Designing a minibinder for the ribonuclease P protein

A phenylalanine on one helix of the ribonuclease P protein component from Chitinophagaceae offers its aromatic ring to any approaching partner. This protein is our target, and the ring belongs to a hydrophobic patch bordered by arginines and lysines. A 94-residue minibinder lays its strands across that patch. All structures and binding effects here are computational estimates that only experiments could confirm.

Target sequence: MASQFSYNRKEKLKSRKQLESLFAGGKSFLVFPVKVFYMQQEHTGVNAGVGVSARNFKKAVQRNRIKRLLREHYRLNKQELHTFMETQAYGVAVFFLYIGRELPEKDLLGQKMPQVLNRLIKELGNEKHP

Starting binder: DDTEELNGLLRLKGKFSDGDKEASARLFIEPNSVLLIVEDEDGEDEFFFYENVSDSLKEVAIEAFNELVAKGTIEEMRKLIEFGYEFQELVENQ

Structure prediction before any mutation:
Amino acid sequence: MASQFSYNRKEKLKSRKQLESLFAGGKSFLVFPVKVFYMQQEHTGVNAGVGVSARNFKKAVQRNRIKRLLREHYRLNKQELHTFMETQAYGVAVFFLYIGRELPEKDLLGQKMPQVLNRLIKELGNEKHP
Amino acid sequence: DDTEELNGLLRLKGKFSDGDKEASARLFIEPNSVLLIVEDEDGEDEFFFYENVSDSLKEVAIEAFNELVAKGTIEEMRKLIEFGYEFQELVENQ
Repeated sequence: MASQFSYNRKEKLKSRKQLESLFAGGKSFLVFPVKVFYMQQEHTGVNAGVGVSARNFKKAVQRNRIKRLLREHYRLNKQELHTFMETQAYGVAVFFLYIGRELPEKDLLGQKMPQVLNRLIKELGNEKHP
Repeated sequence: DDTEELNGLLRLKGKFSDGDKEASARLFIEPNSVLLIVEDEDGEDEFFFYENVSDSLKEVAIEAFNELVAKGTIEEMRKLIEFGYEFQELVENQ
């Protein structure tokens, strides 16, 4: 099995089709500075992706730094989401978009990503699926 | 508990090409937001997300997207990216 704390290739959102479906018909919420887009999917498991809104970050190095922080803190905090999803007959595609205007301070995403993932689990638990 | 359902009030798709180079873009218009996604010729995605966009500025984004896609070259894709940065200022000053 992949490590509980790894962000492996099977977990990544890999399909342009998945991304387009997610933005066209998914759901979203905000735990500033992270905008979360998510959608239930028929196949079980979690597919997760990250991005940075470029409107405040023209340089790729800035965006890549933020993406690395998002992936790191997703990886460190994803276990509860995966445990919850293992009890479901469906999966989830999720995309975490950084929308802050400034580079995050060192510990910001470490504080926010647990809150983001707890909120996601709450939203998925409230979905109307018997 | 401000979960929003995305309904895709308007969804536009465009392609750009020059010789062997290809790029694409999507524009999603929602009641309270605009999302522009540009995939450049190297396969890198650029996301531009805007909130509290007036109806008149939504029309500006739609017109710009359609005009650049109609020409459909890699140069026009780069202009769409620059529009993404410029549009932020328009939204902030509305």

Every substitution is made in the binder, and each variant is compared with the best so far, called the working design.

Changing glycine 8 to leucine and glutamate 46 to tryptophan gives a variant that outperforms the start in silico. Leu8, in a loop, rests on target Ala24, which glycine only grazed. Trp46, on a strand, replaces a salt bridge to target Arg63 with packing against it. Either larger side chain may help by burying more surface, and both enter the working design.

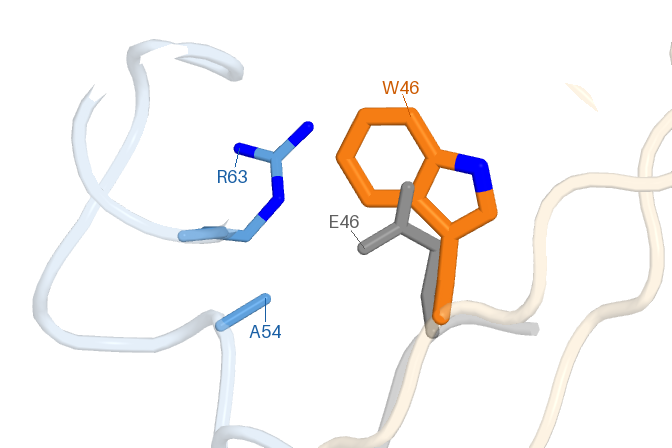
Glutamate 46 (gray) to tryptophan (orange), with target Ala54 and Arg63 in blue. Dashes in these pictures mark polar contacts in a single prediction; a bond that most other predictions lack is treated as absent in the text.

Together, leucine 6 to phenylalanine, glutamate 30 to alanine and phenylalanine 47 to leucine underperform in silico. Leu47 still reaches target Phe95 and Leu97 but lets go of target Phe23, which may leave the patch underfilled. Phe6 also packs less widely, and Ala30 has no lasting contact.

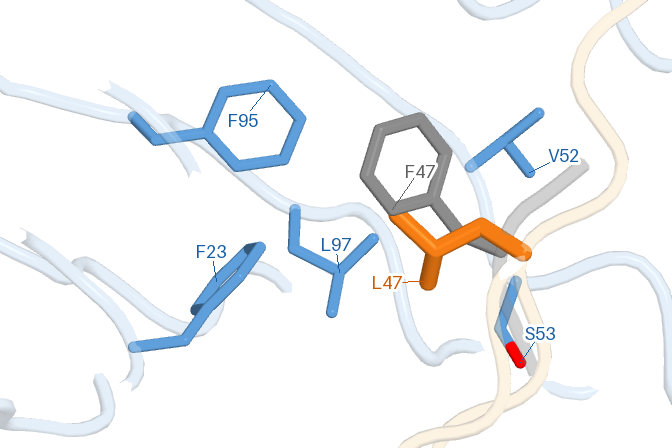
Phenylalanine 47 to leucine, near target Phe23, Phe95 and Leu97.

With leucine 6 to methionine and phenylalanine 48 to valine, the variant underperforms badly in silico. Met6 preserves the leucine's contacts, whereas Val48 only skims target Ala54 and Arg55, where the ring used to lie. The missing ring is the likelier cause.

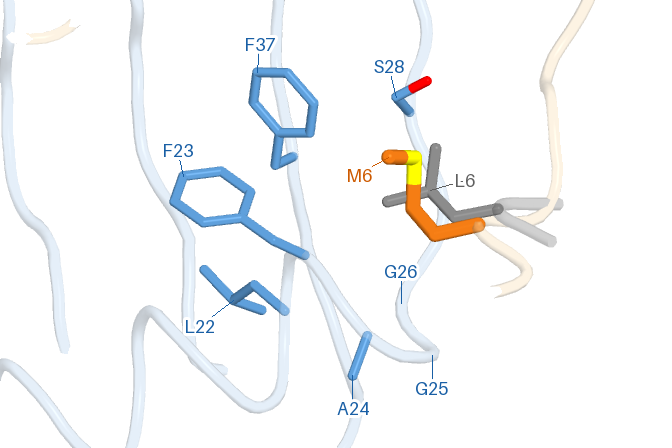
Leucine 6 to methionine, beside target Phe23, Gly26 and Phe37.

Combining glutamate 4 to alanine, serine 24 to glycine and phenylalanine 28 to tryptophan underperforms by a wide margin in silico. Ala4 gains packing, and Trp28 reaches target Phe37, but binder Phe49 loses that same residue and binder Glu51 loses its salt bridge to target Lys35. The bulkier ring may disturb the fit, and glycine may weaken its strand.

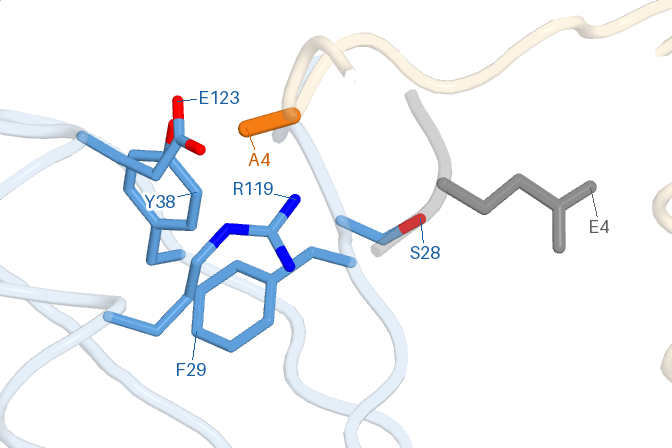
Glutamate 4 to alanine near target Phe29, Tyr38 and Glu123, with the old binder laid onto the new pose.

Threonine 3 to glutamate with glutamate 30 to serine performs about the same in silico, so the working design stays. Glu3 hydrogen-bonds to target Tyr38 instead of target Arg119 and Glu123, but sits near the negative charges of target Glu123 and Glu127. Gains and repulsion may cancel, while Ser30 gives up only a faint contact.

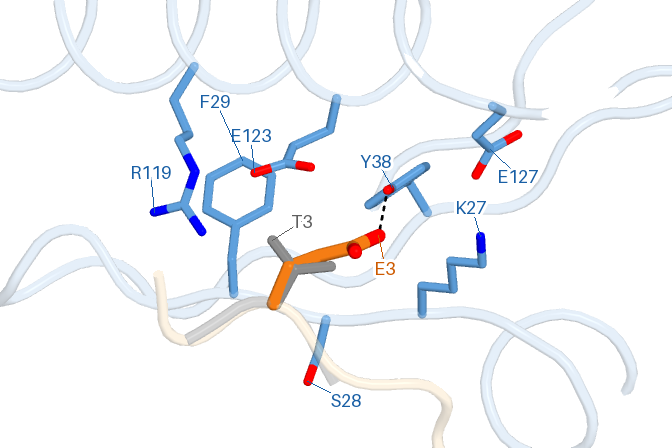
Threonine 3 to glutamate, with target Tyr38, Glu123 and Glu127.

A variant carrying leucine 8 to glycine, arginine 26 to threonine and tryptophan 46 to glutamate underperforms in silico. Thr26 trades a salt bridge with target Glu20 for hydrogen bonds to target Arg16 and Glu20. The other two substitutions undo the earlier packing gains, which probably explains the decline.

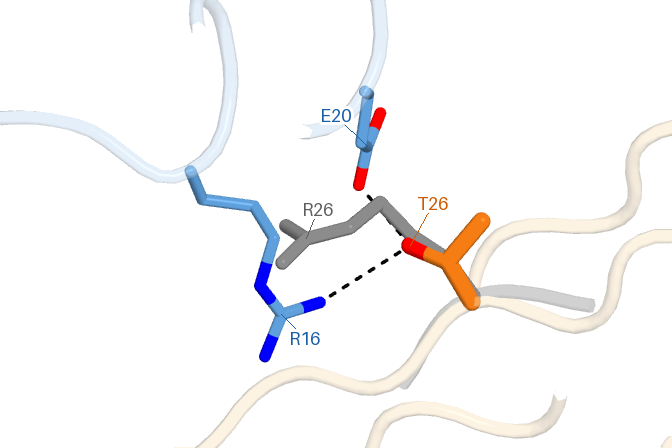
Arginine 26 to threonine, beside target Arg16 and Glu20.

Leucine 8 to threonine plus tryptophan 46 to aspartate underperforms sharply in silico. Thr8 adds hydrogen bonds to the target backbone at Phe23 and Ala24, and Asp46 forms a salt bridge with target Arg63. Polar groups must shed water to make such bonds, so they may be worth less here than hydrophobic packing.

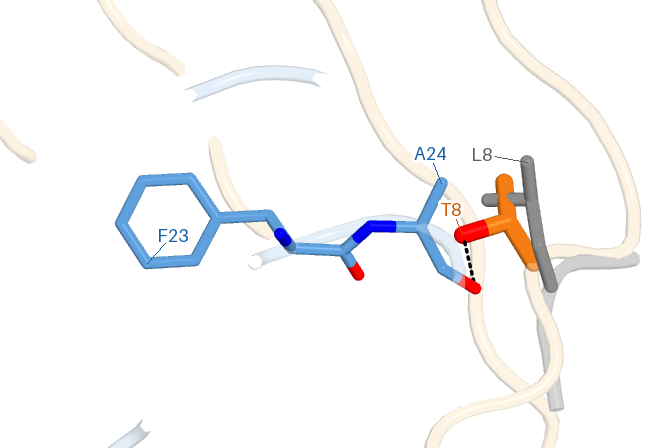
Leucine 8 to threonine, next to target Phe23 and Ala24.

Leucine 6 to lysine, glutamate 30 to tyrosine and glutamine 88 to alanine jointly outperform the working design in silico and are carried forward. Lys6 no longer packs against target Phe23, but Tyr30 hydrogen-bonds to that residue's backbone. On a binder helix, Ala88 drops a hydrogen bond to target Arg55, which gains a salt bridge with binder Glu92. The smaller side chain may make room for that pairing.

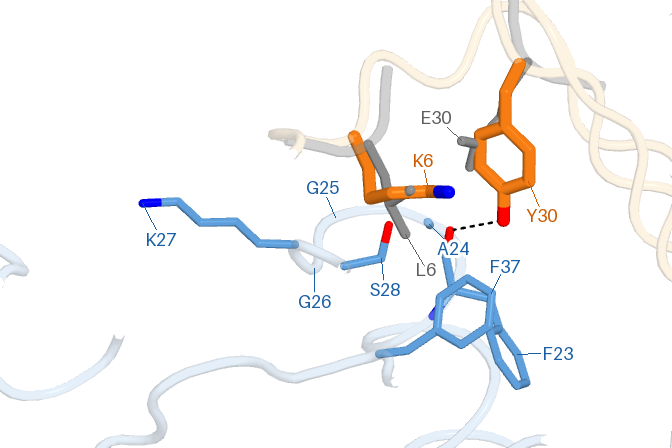
Leucine 6 to lysine and glutamate 30 to tyrosine, around target Phe23, Gly26 and Phe37.

The variant with phenylalanine 47 to valine, phenylalanine 48 to isoleucine and glutamate 92 to lysine underperforms heavily in silico. Val47 keeps its backbone hydrogen bond to target Ala54 but loses the hydrophobic patch, while Ile48 retains its packing partners. Reversing the charge at 92 removes salt bridges to target Arg55 and Arg101. Both losses plausibly matter.

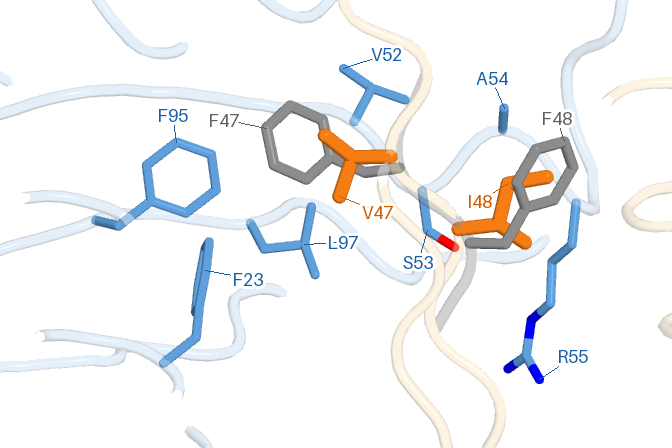
Phenylalanine 47 to valine and phenylalanine 48 to isoleucine, with target Phe23, Ala54, Arg55 and Phe95.

Changing leucine 8 to phenylalanine, tryptophan 46 to glutamate and phenylalanine 47 to leucine also underperforms greatly in silico. Phe8 still covers target Ala24, but Glu46 swaps packing for a salt bridge, and Leu47 loses target Phe23 and Leu97. Removing neighboring rings from this strand appears costly.

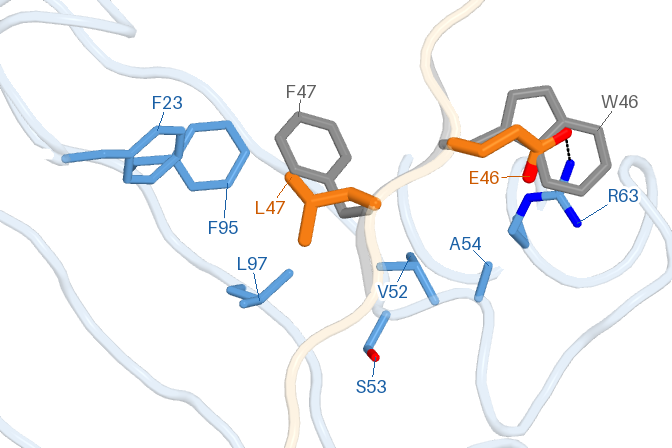
Phenylalanine 47 to leucine and tryptophan 46 to glutamate, with target Phe23, Arg63 and Phe95.

Glutamate 4 to serine, arginine 26 to histidine and leucine 35 to valine roughly match the working design in silico and are not kept. Ser4 loses a backbone hydrogen bond to target Ser28, but His26 still engages target Glu20 and Val35 still meets target Phe23. These positions seem tolerant.

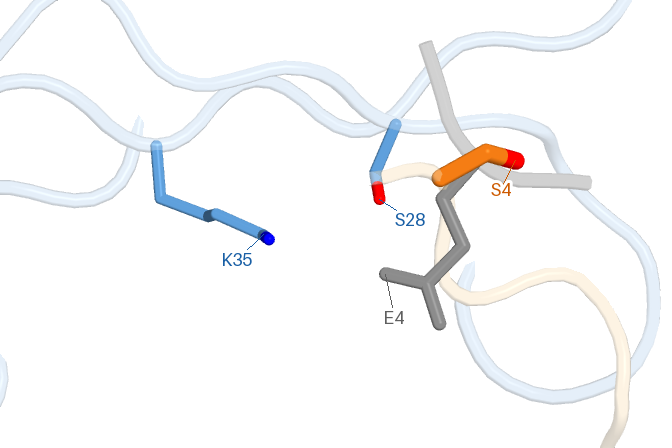
Glutamate 4 to serine, near target Ser28 and Lys35.

With glutamate 5 to lysine, tyrosine 30 to glycine and tyrosine 85 to isoleucine, the design underperforms severely in silico. Gly30 loses the tyrosine's hydrogen bond. Ile85 retains only target Lys58, where Tyr85 also covered target Ala54 and Arg55 and bonded to the backbone of target Phe57. The missing tyrosines are likely causes, though Lys5 also puts a positive charge against target Lys27.

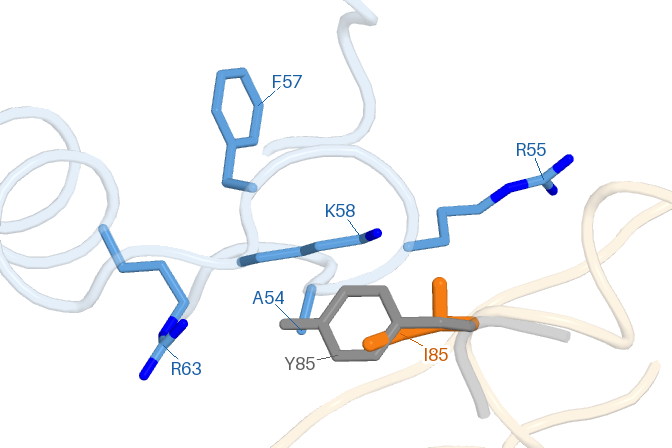
Tyrosine 85 to isoleucine, with target Ala54, Arg55, Phe57 and Lys58.

Glutamate 5 to aspartate, phenylalanine 47 to methionine and glutamate 82 to tryptophan come out about even in silico, leaving the working design unchanged. Asp5 and Trp82 hardly meet the target. Met47, unlike leucine or valine, spans target Phe23, Phe95 and Leu97, suggesting that hydrophobic reach matters more here than aromaticity.

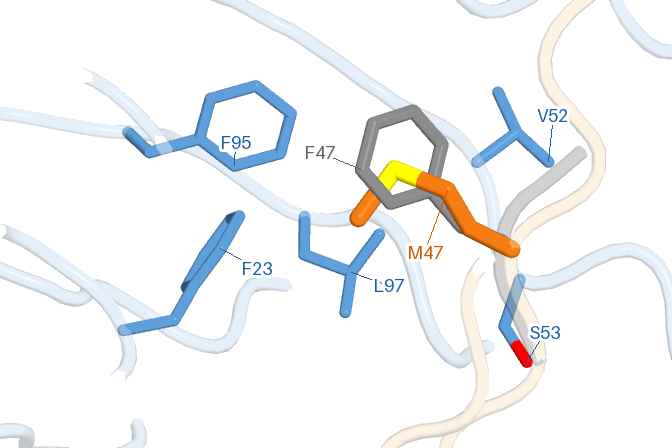
Phenylalanine 47 to methionine, among target Phe23, Phe95 and Leu97.

Pairing tyrosine 30 to methionine with alanine 88 to glutamine underperforms in silico. Methionine cannot donate the hydrogen bond to the backbone of target Phe23, and with glutamine back, binder Glu92 loses target Arg55. This suggests that one or both interactions contributed to the earlier gain.

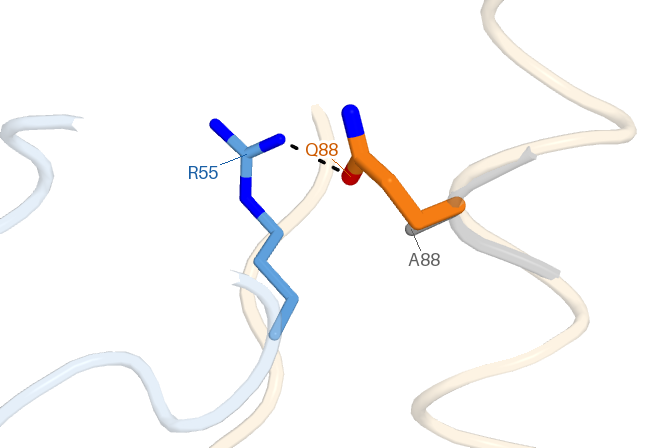
Alanine 88 to glutamine, beside target Arg55.

Threonine 3 to tyrosine, phenylalanine 49 to tryptophan and glutamate 92 to tyrosine make little difference in silico and are set aside. Trp49 keeps the old ring's contacts and adds target Ile99, while Tyr92 lies against target Arg55. This packing may offset the hydrogen bonds lost at 3 and the salt bridges lost at 92.

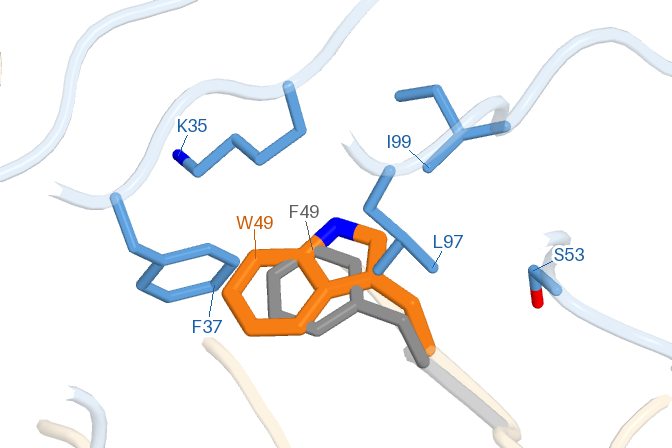
Phenylalanine 49 to tryptophan, with target Lys35, Phe37, Leu97 and Ile99.

A variant with aspartate 2 to leucine, tyrosine 30 to arginine and alanine 88 to glycine is about level in silico and is not adopted. Leu2 forfeits a salt bridge to target Arg119. However, Arg30 still bonds to the backbone of target Phe23 and position 88 stays small, which may preserve what matters.

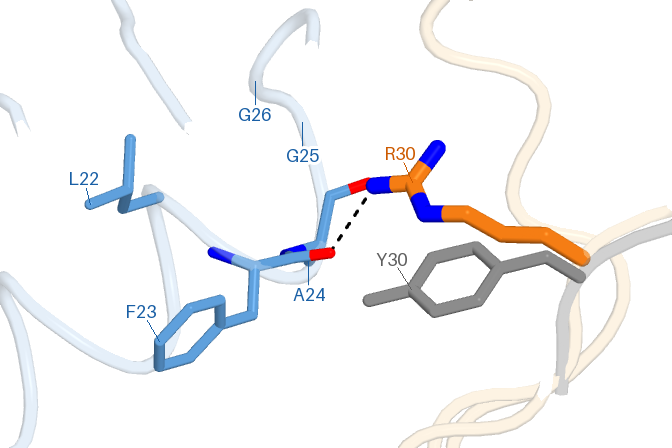
Tyrosine 30 to arginine, near target Phe23 and Ala24.

Arginine 26 to asparagine with leucine 35 to valine roughly ties in silico, so the working design stands. Asn26 replaces the salt bridge to target Glu20 with a hydrogen bond, and Val35 stays on target Phe23. That charge pair looks dispensable.

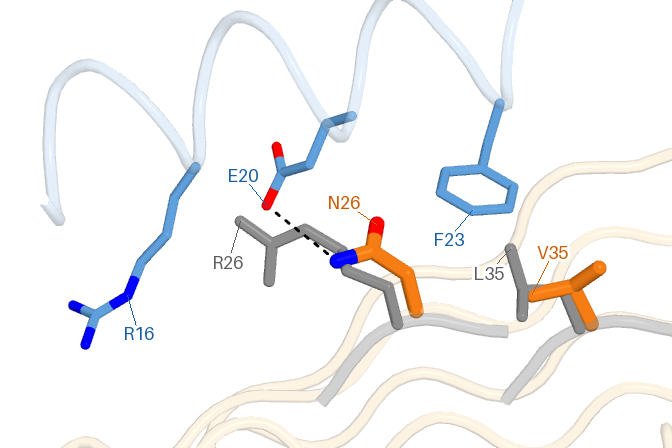
Arginine 26 to asparagine and leucine 35 to valine, with target Arg16, Glu20 and Phe23.

Arginine 26 to threonine, isoleucine 37 to threonine and serine 56 to glutamate together outperform the working design in silico and are kept. Thr26 only brushes target Glu20, Thr37 remains against target Phe23, and position 56 has no lasting target contact before or after. Binder Phe47 gains target Gly51, but the contacts do not clearly explain the improvement.

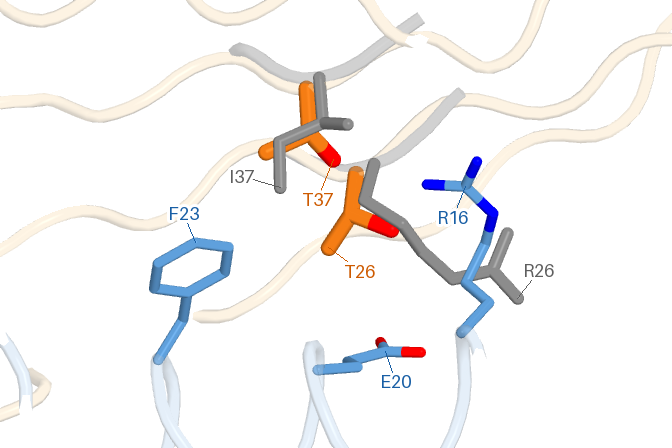
Arginine 26 to threonine and isoleucine 37 to threonine, with target Arg16, Glu20 and Phe23.

This last variant is the best overall and far outperforms the start in silico, with a confidently predicted interface. Its new residues are Lys6, Leu8, Thr26, Tyr30, Thr37, Trp46, Glu56 and Ala88.

Final binder: DDTEEKNLLLRLKGKFSDGDKEASATLFIYPNSVLLTVEDEDGEDWFFFYENVSDELKEVAIEAFNELVAKGTIEEMRKLIEFGYEFAELVENQ

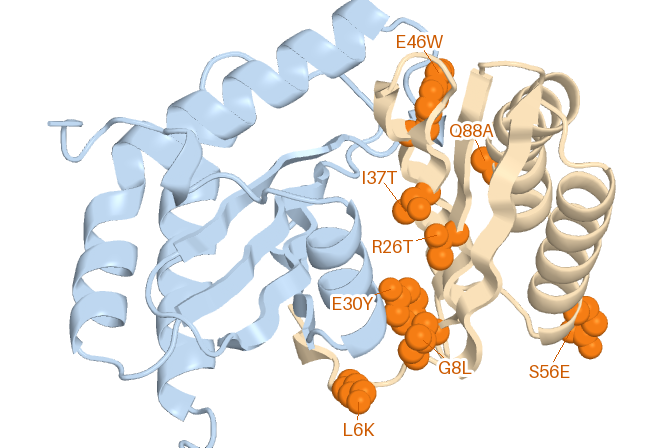
The final complex, with the target pale blue, the binder pale orange and side chains that differ from the start as orange spheres.

The predictions favor a binder strand that hydrogen-bonds along target Ser53 to Arg55 while presenting large hydrophobic side chains. That means tryptophan at 46 against target Arg63, phenylalanine or methionine at 47 reaching target Phe23, Phe95 and Leu97, and aromatic rings at 48 and 49. Around this strand, they favor leucine at 8 over target Ala24, a long hydrogen-bond donor at 30, and tyrosine at 85 with a small residue at 88 beside target Arg55.

They disfavor shorter, branched side chains at 47, 48 and 85, an acid at 46 despite its salt bridge, and lysine at 92 near the target's arginines. Because the substitutions come in groups, each preference is an inference, but together they point to covering the hydrophobic patch and packing against the target's arginines as well as pairing with their charges.